# Reading a nanobody interface with an ABM domain

The starting design is a 117-residue nanobody set against an ABM domain-containing protein from Bacillaceae.

Target: MFVNQVIFEGAVDAQDKIINKVKHTMEELTDVAGLHSAECWNKDTKKSDTVAYAIVTKWDQKADFVAWISRESHVAEHRAMRKEKKDKDQAPVMTKTLLQYEEASFA

Starting nanobody: EVQLVESGGGLVQPGGSLTLSCAASGFLDDSTILAWYRQAPGKKRELVAFIFSNGQAYYMDSVKGRFTISRDNAKNSVYLQMNSLRAEDTAVYYCAAINDRSYLYSWGQGTLVTVSS

Predicted complex (target, then binder):
Amino acid sequence: MFVNQVIFEGAVDAQDKIINKVKHTMEELTDVAGLHSAECWNKDTKKSDTVAYAIVTKWDQKADFVAWISRESHVAEHRAMRKEKKDKDQAPVMTKTLLQYEEASFA
Amino acid sequence: EVQLVESGGGLVQPGGSLTLSCAASGFLDDSTILAWYRQAPGKKRELVAFIFSNGQAYYMDSVKGRFTISRDNAKNSVYLQMNSLRAEDTAVYYCAAINDRSYLYSWGQGTLVTVSS
């Protein structure tokens, strides 16, 4: 089993953009080969002026996750976001934190 | 920064074979996944196959059993052996390096494969 966690965080005035990104990502996680579960959580930031959401996905194998992130539409989306950020001299509207886990085994 | 250079494209008959090569330069580590994509005229670029640093390979259904991906970590190179080629395999083939944390590092410039009588 392989787990990927992504956290989208930003200022409350960017909440609509953050929620829209989260909703879109959850829609992409429909009928995906090798996906066991996808969960969306509202992260407690301890700050009233920030919002954060986590998407936690559990996969049969890391290869299934890699195949999903490497699909044409997902790759094109990530490349476009990188070019836009590089072309603009501005701080990003939201930040993205990635945490990845492999199943622990205790003999 | 990773730079990728594809080679080996060309014209081949249906049922023929062709081997694509991709030389990677720059920093690669155990987390780097090497992949082949292709883009047919008027179509979106699609994943063909990828390979982990340990040699584990993954293939899309459309090429499974006909294509073999391999890598040589000592040469920082990845290969795509294409057998039983069909007209539908006609495309520009791109080598790609992918971070195993979901990020694409870079693309190559592409190499054209034409399958035609």
């Amino acid at each position: 089993m392989f787990v990927n966690q992504v956290i989208f965080e930003g200022a409350v005035d960017a909440q609509d953009k953050i929620i829209n990104k989260v909703k879109h990502t959850m829609e992409e996680l429909t009928d995906v080969a090798g996906l066991h579960s996808a969960e969306c959580w509202n992260k407690d930031t301890k700050k009233s002026d920030t919002v954060a959401y986590a998407i936690v996905t559990k996969w049969d194998q890391k290869a299934d996750f890699v195949a999903w992130i490497s699909r044409e539409s997902h790759v094109a989306e990530h490349r476009a976001m990188r070019k836009e950020k590089k072309d603009k001299d501005q701080a990003p509207v939201m930040t993205k934190t990635l945490l990845q886990y492999e199943e622990a085994s205790f003999a | 920064e990773v730079q990728l250079v594809e080679s080996g494209g060309g014209l081949v008959q249906p049922g023929g074979s062709l081997t694509l090569s991709c030389a990677a330069s720059g920093f690669l580590d155990d987390s780097t996944i090497l992949a082949w994509y292709r883009q047919a005229p008027g179509k979106k670029r699609e994943l063909v196959a990828f390979i982990f640093s340990n040699g584990q390979a993954y293939y899309m259904d459309s090429v499974k059993g006909r294509f073999t991906i391999s890598r040589d970590n000592a040469k920082n190179s990845v290969y795509l052996q294409m057998n039983s080629l069909r007209a539908e395999d006609t495309a520009v083939y791109y080598c790609a390096a992918i971070n195993d944390r979901s990020y694409l590092y870079s693309w190559g410039q592409g190499t054209l494969v034409t399958v035609s009588s």

Numbering runs sequentially along each chain, without an antibody scheme. All structures and binding effects here are computed rather than measured, and may be mistaken.

The binder's Ile33 in CDR1 and Phe50, Phe52 and Tyr58 in CDR2 cover a helical patch formed by target Lys62, Ala63, Val66 and Ala67. Framework residues Tyr37, Lys44, Leu47 and Trp107 meet the target between Ser70 and Arg79. In CDR3, Asp100 forms a salt bridge with target Lys62, and Tyr103 lies against target His78, Lys96 and Leu98. Each variant is compared with the baseline, the best design so far.

## 1. Phe52→Met + Asp100→Gln + Arg101→Ile

Do these edits make a better, worse or equivalent binder?

Result: A far worse binder, by prediction. In the baseline, Phe52 covers target Lys62, Ala63 and Val66, Asp100 pairs with that lysine, and Arg101 only grazes the target. The variant cannot be placed reliably. Losing both a ring and a salt bridge is a plausible cause, but the effects cannot be separated.

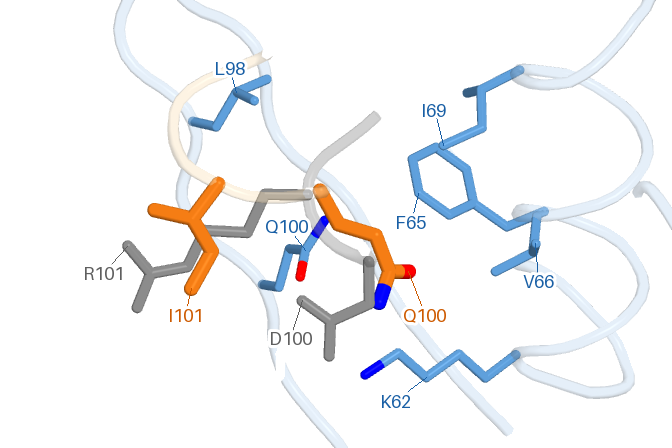
Asp100→Gln and Arg101→Ile, with old side chains gray and new ones orange, near target Lys62, Val66, Leu98 and Gln100 in blue. In every panel, a dashed line is a polar contact in that particular model; the text goes by what most predictions agree on, which may be fewer bonds.

## 2. Asp100→Lys + Ser102→Thr + Leu104→Gly

Does this CDR3 combination improve binding?

Result: No, predicted binding is much worse, and no dependable bound arrangement emerges. The binder's Ser102 and Leu104 make little contact to begin with. Lys100 may repel target Lys62, which the aspartate attracts, and glycine may loosen the loop.

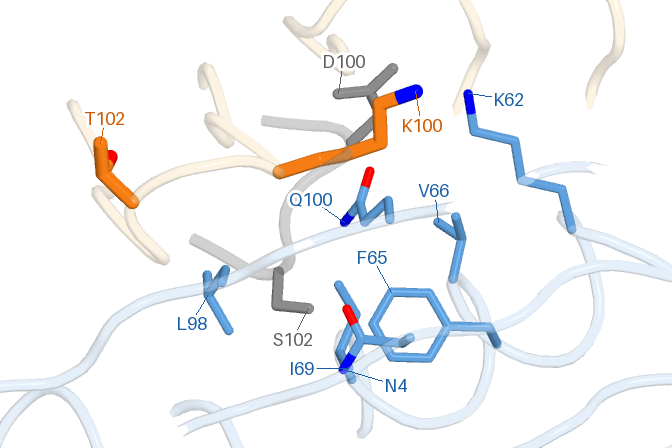
Asp100→Lys and Ser102→Thr beside target Lys62, Phe65, Val66 and Leu98.

## 3. Phe52→Asp + Ser102→Ile

In which direction should this pair shift affinity?

Result: Downward; predicted affinity drops sharply. Binder Ser102 has no lasting contact to lose, whereas Phe52 shields target Ala63 and Val66. The variant's position is uncertain, but burying a carboxylate against those nonpolar side chains would probably be costly.

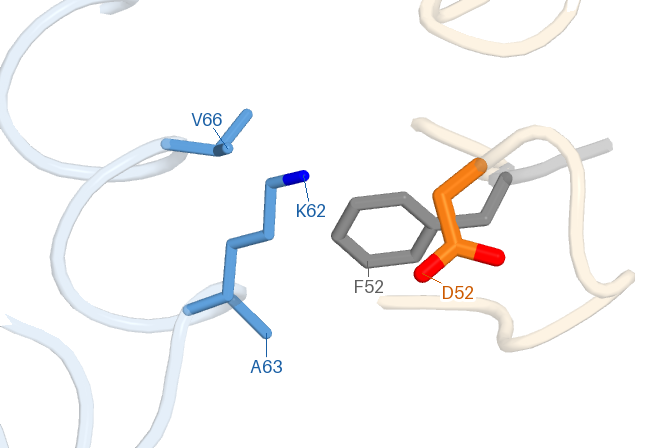
Phe52→Asp, overlaid on the baseline pose, with target Lys62, Ala63 and Val66.

## 4. Phe50→Leu + Ser102→Arg + Leu104→Phe

Which way does affinity move with these edits?

Result: Far downward in the prediction, with no convincing placement. Leucine may fail to replace the broad face that binder Phe50 lays over target Ala63, Val66 and Ala67. The two bulkier CDR3 side chains could also interfere.

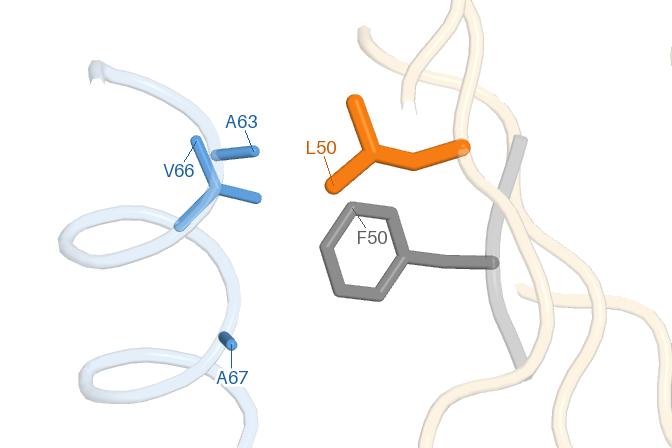
Phe50→Leu beside target Ala63, Val66 and Ala67.

## 5. Phe50→Met

Is the binder better, worse or equivalent with this edit alone?

Result: It is predicted to be worse. The ring's contacts with target Ala63, Val66 and Ala67 give way to an unresolved binding mode. Methionine is also hydrophobic, so this patch seems to need the shape and rigidity of phenylalanine too.

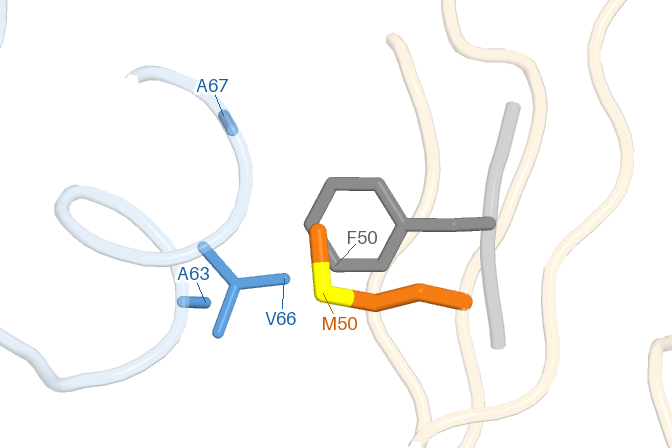
Phe50→Met beside target Ala63, Val66 and Ala67.

## 6. Ser106→Gln

Does a longer polar side chain here strengthen binding?

Result: No, predicted binding stays about the same. Neither residue at this CDR3 position holds the target consistently, which probably explains the indifference. Nearby, binder Tyr103 trades target Lys96 for His74.

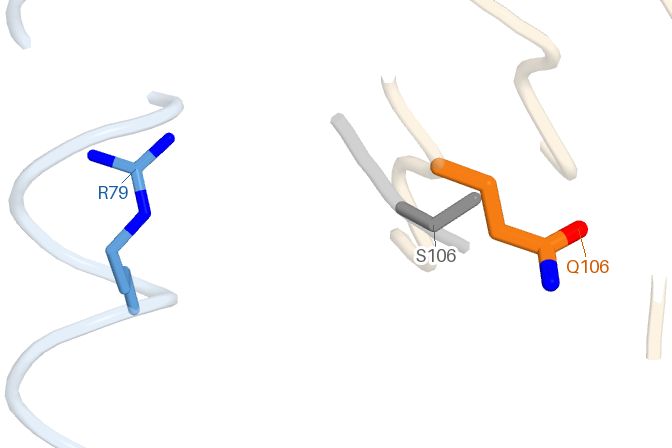
Ser106→Gln with target Arg79.

## 7. Arg101→Asn

What shift in affinity would you expect from removing this charge?

Result: None to speak of; predicted affinity is essentially unchanged. The arginine brushes target Leu98 and Gln100, while asparagine settles against Leu98. That small gain apparently counts for little, and the starting design remains the baseline.

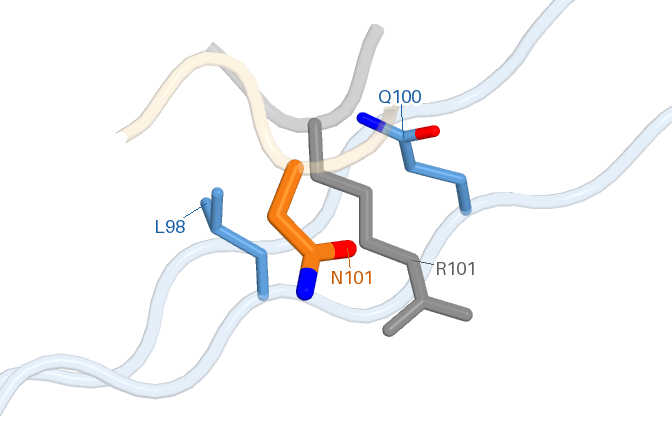
Arg101→Asn beside target Leu98 and Gln100.

## 8. Tyr105→Phe

Where does affinity go when this CDR3 ring loses its hydroxyl?

Result: Upward, by prediction. Tyr105 makes a backbone hydrogen bond to target Arg82, whereas Phe105 rests against target Ser70 and Val75. Without a hydroxyl to satisfy, the ring may sit more easily beside the valine. Binder Tyr37 also gains a hydrogen bond to target Ser70, and binder Tyr103 leaves target His78 and Lys96 for Phe65. This variant becomes the baseline.

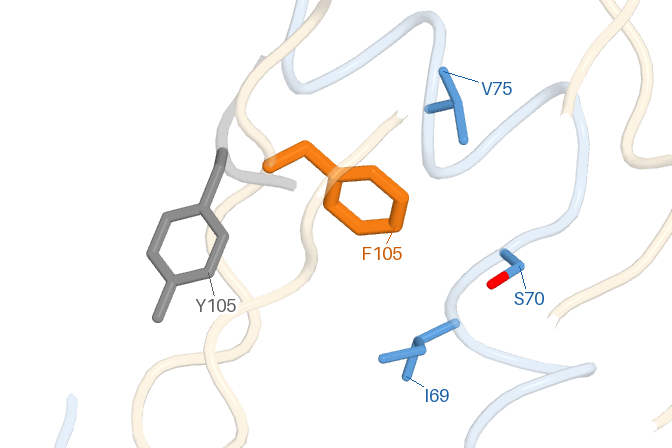
Tyr105→Phe beside target Ile69, Ser70 and Val75.

## 9. Phe52→Tyr

Add a hydroxyl to this CDR2 ring: better, worse or equivalent?

Result: A worse binder, as modelled. Tyrosine keeps contact with target Lys62 but loses Ala63 and Val66. Farther away, binder Lys44 and Phe105 lose target Glu72 and Val75, respectively, and binder Tyr37 loses its hydrogen bond to the target Ser70 backbone. Accommodating the hydroxyl may displace the whole binding face.

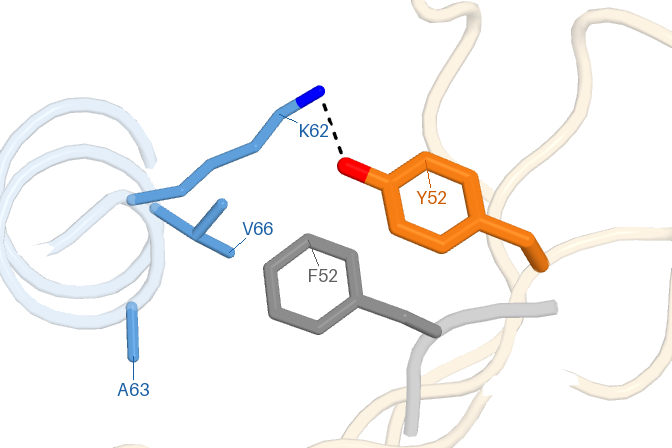
Phe52→Tyr beside target Lys62, Ala63 and Val66.

## 10. Phe50→Ser + Ser102→Tyr + Tyr103→Thr

Do these edits tighten binding?

Result: No, computed binding is far weaker, and the variant finds no reliable position. Small polar residues replace two binder rings: Phe50 on the helical patch, and Tyr103 against target Phe65, Ile69 and Gln100. A new ring at binder position 102, which only skims target Leu98 in the baseline, apparently cannot compensate.

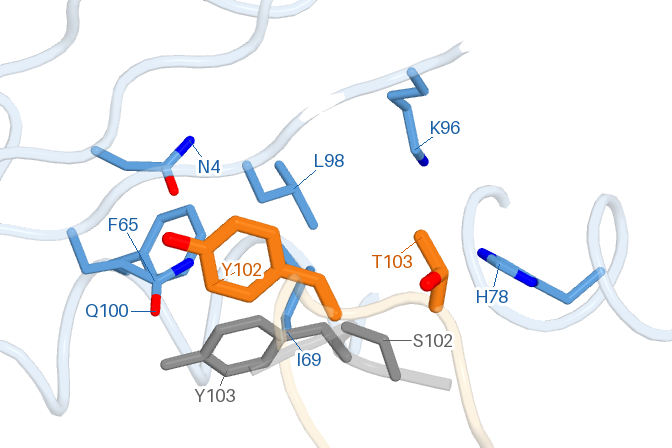
Tyr103→Thr and Ser102→Tyr, overlaid on the baseline pose, with target Phe65, Ile69, Leu98 and Gln100.

## 11. Asp100→Thr + Arg101→Trp

In which direction should these neighboring edits push affinity?

Result: Downward; affinity is expected to fall. Thr100 makes a backbone hydrogen bond to target Gln100, but the salt bridge to target Lys62 is gone. Trp101 touches the target as lightly as the arginine does. The lost charge pair is a likely cause, though it is not isolated.

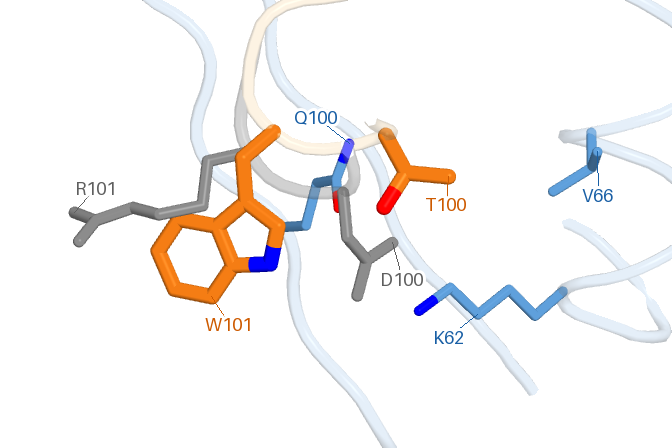
Asp100→Thr and Arg101→Trp beside target Lys62, Val66 and Gln100.

## 12. Asp100→Tyr

Which way does affinity move with tyrosine here?

Result: Nowhere much; the prediction stays about level. Tyr100 gives up the salt bridge but hydrogen-bonds to target Lys62, lies against that lysine and Val66, and makes a backbone hydrogen bond to target Gln100. These contacts may offset the loss, even with binder Arg101 now near the positive lysine. The baseline keeps Asp100.

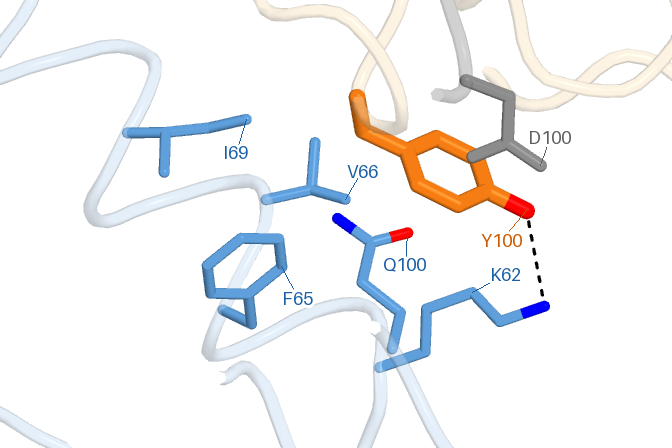
Asp100→Tyr beside target Lys62, Val66 and Gln100.

## 13. Tyr58→Arg + Tyr103→Asp

Swap two tyrosines for charged residues: better, worse or equivalent?

Result: A better binder is predicted. In CDR2, Arg58 preserves the tyrosine's contact with target Ala63 and adds a hydrogen bond to target Gln61 and a salt bridge with Asp64. In CDR3, Asp103 leaves the ring's target partners, Phe65, Ile69 and Gln100. It instead hydrogen-bonds to target His74 and His78, touches Leu98 and forms a salt bridge with Lys96.

Each new charge finds an opposite one, so either or both could supply the gain. Both enter the baseline.

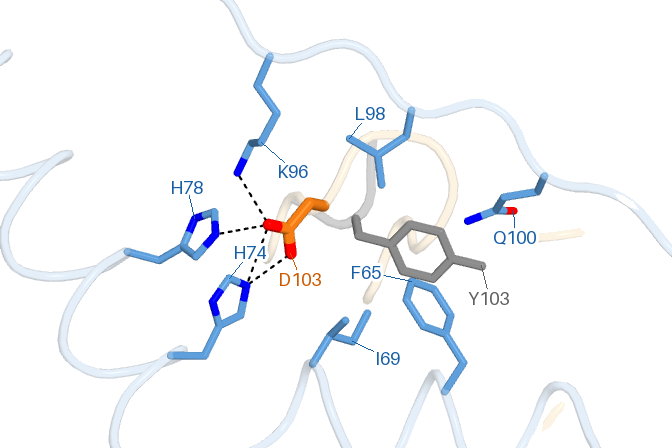
Tyr103→Asp among target Phe65, His74, His78, Lys96 and Leu98.

## 14. Ile33→Val + Asn54→Asp + Asp100→Tyr

Does one edit in each CDR improve binding?

Result: Yes, predicted binding goes up. Val33 retains the isoleucine's contact with target Val66, and binder position 54 stays out of regular contact. Tyr100 again exchanges the salt bridge for a hydrogen bond and close contact with target Lys62, and now also leans on target Gln100.

Tyrosine alone is neutral on the earlier baseline, so the gain may come from its companions or the changed surroundings; the contacts do not settle which. All three edits are carried forward.

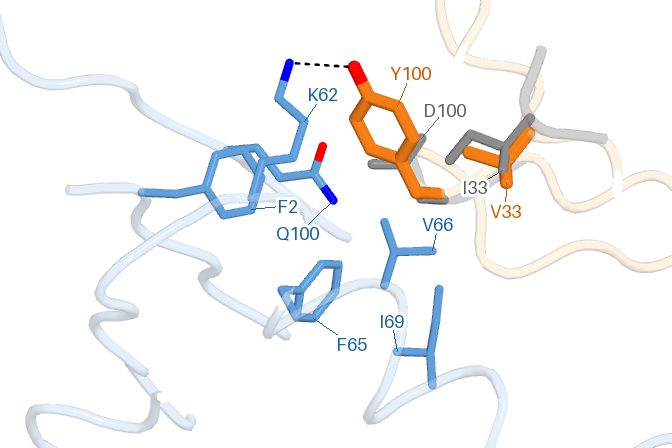
Asp100→Tyr and Ile33→Val beside target Lys62, Val66 and Gln100.

## 15. Leu28→Ile

What shift would you predict from this CDR1 edit?

Result: Neither up nor down; affinity is expected to be about unchanged. Neither isomer engages the target steadily. A salt bridge appears between binder Lys44 and target Glu72 without evident benefit, and the baseline keeps Leu28.

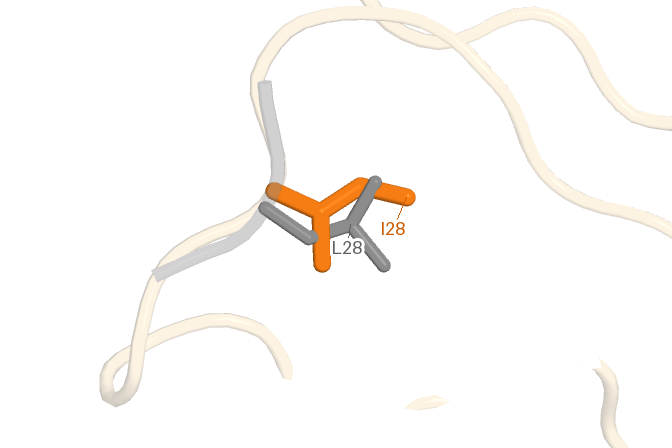
Leu28→Ile, with no target residue near enough to draw.

## 16. Arg58→Tyr + Asp103→Tyr + Leu104→Val

Where does affinity go with tyrosines at these two positions and valine at the third?

Result: Downward, by prediction. Tyr58 touches target Ala67 and hydrogen-bonds to Arg71. Binder Tyr103 hydrogen-bonds to target Asn4 and meets Phe65, Ile69, His78 and Leu98. Yet the salt bridges to target Asp64 and Lys96 disappear. Binder position 104 has no regular contact either way, suggesting that the matched charges are worth more than the rings. The baseline stands.

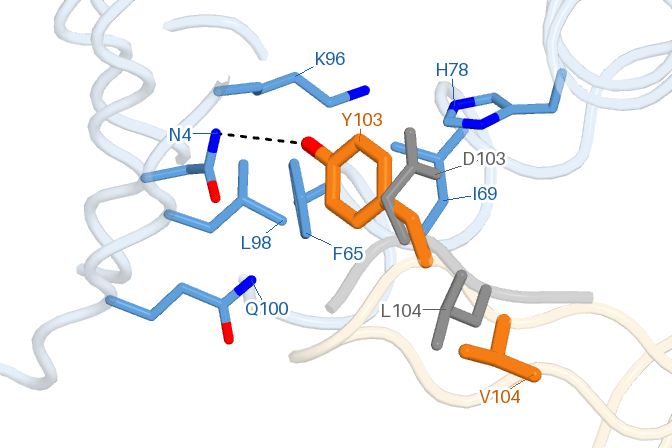
Asp103→Tyr and Leu104→Val with target Asn4, Phe65, Ile69, His78 and Lys96.

## The best design and what the target wants

The best design is variant 14, carrying Ile33→Val + Asn54→Asp + Tyr58→Arg + Asp100→Tyr + Tyr103→Asp + Tyr105→Phe. It is predicted to bind far better than the start, with moderate confidence in its modelled interface.

Final nanobody: EVQLVESGGGLVQPGGSLTLSCAASGFLDDSTVLAWYRQAPGKKRELVAFIFSDGQARYMDSVKGRFTISRDNAKNSVYLQMNSLRAEDTAVYYCAAINYRSDLFSWGQGTLVTVSS

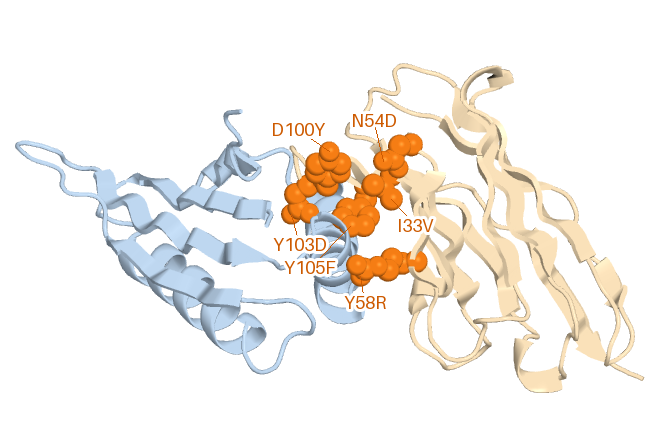
The whole final complex, with the target pale blue, the binder pale orange and side chains that differ from the start as orange spheres.

The predictions favor nonpolar rings on the target's helices: binder Phe50 and Phe52 over target Ala63 and Val66, and binder Phe105 against target His74, Val75 and His78, supported by framework Tyr37 and Trp107. Around these they favor matched charges, tested only together: binder Arg58 facing target Asp64, and binder Asp103 facing target Lys96 and the two histidines. At binder position 100, they favor a side chain that engages target Lys62, as aspartate and tyrosine both do.

They argue against replacing binder Phe50 or Phe52, even conservatively, and against combinations that abandon those polar partnerships. Single edits at binder positions 28, 101 and 106, which make little or no contact, leave predicted binding about where it is.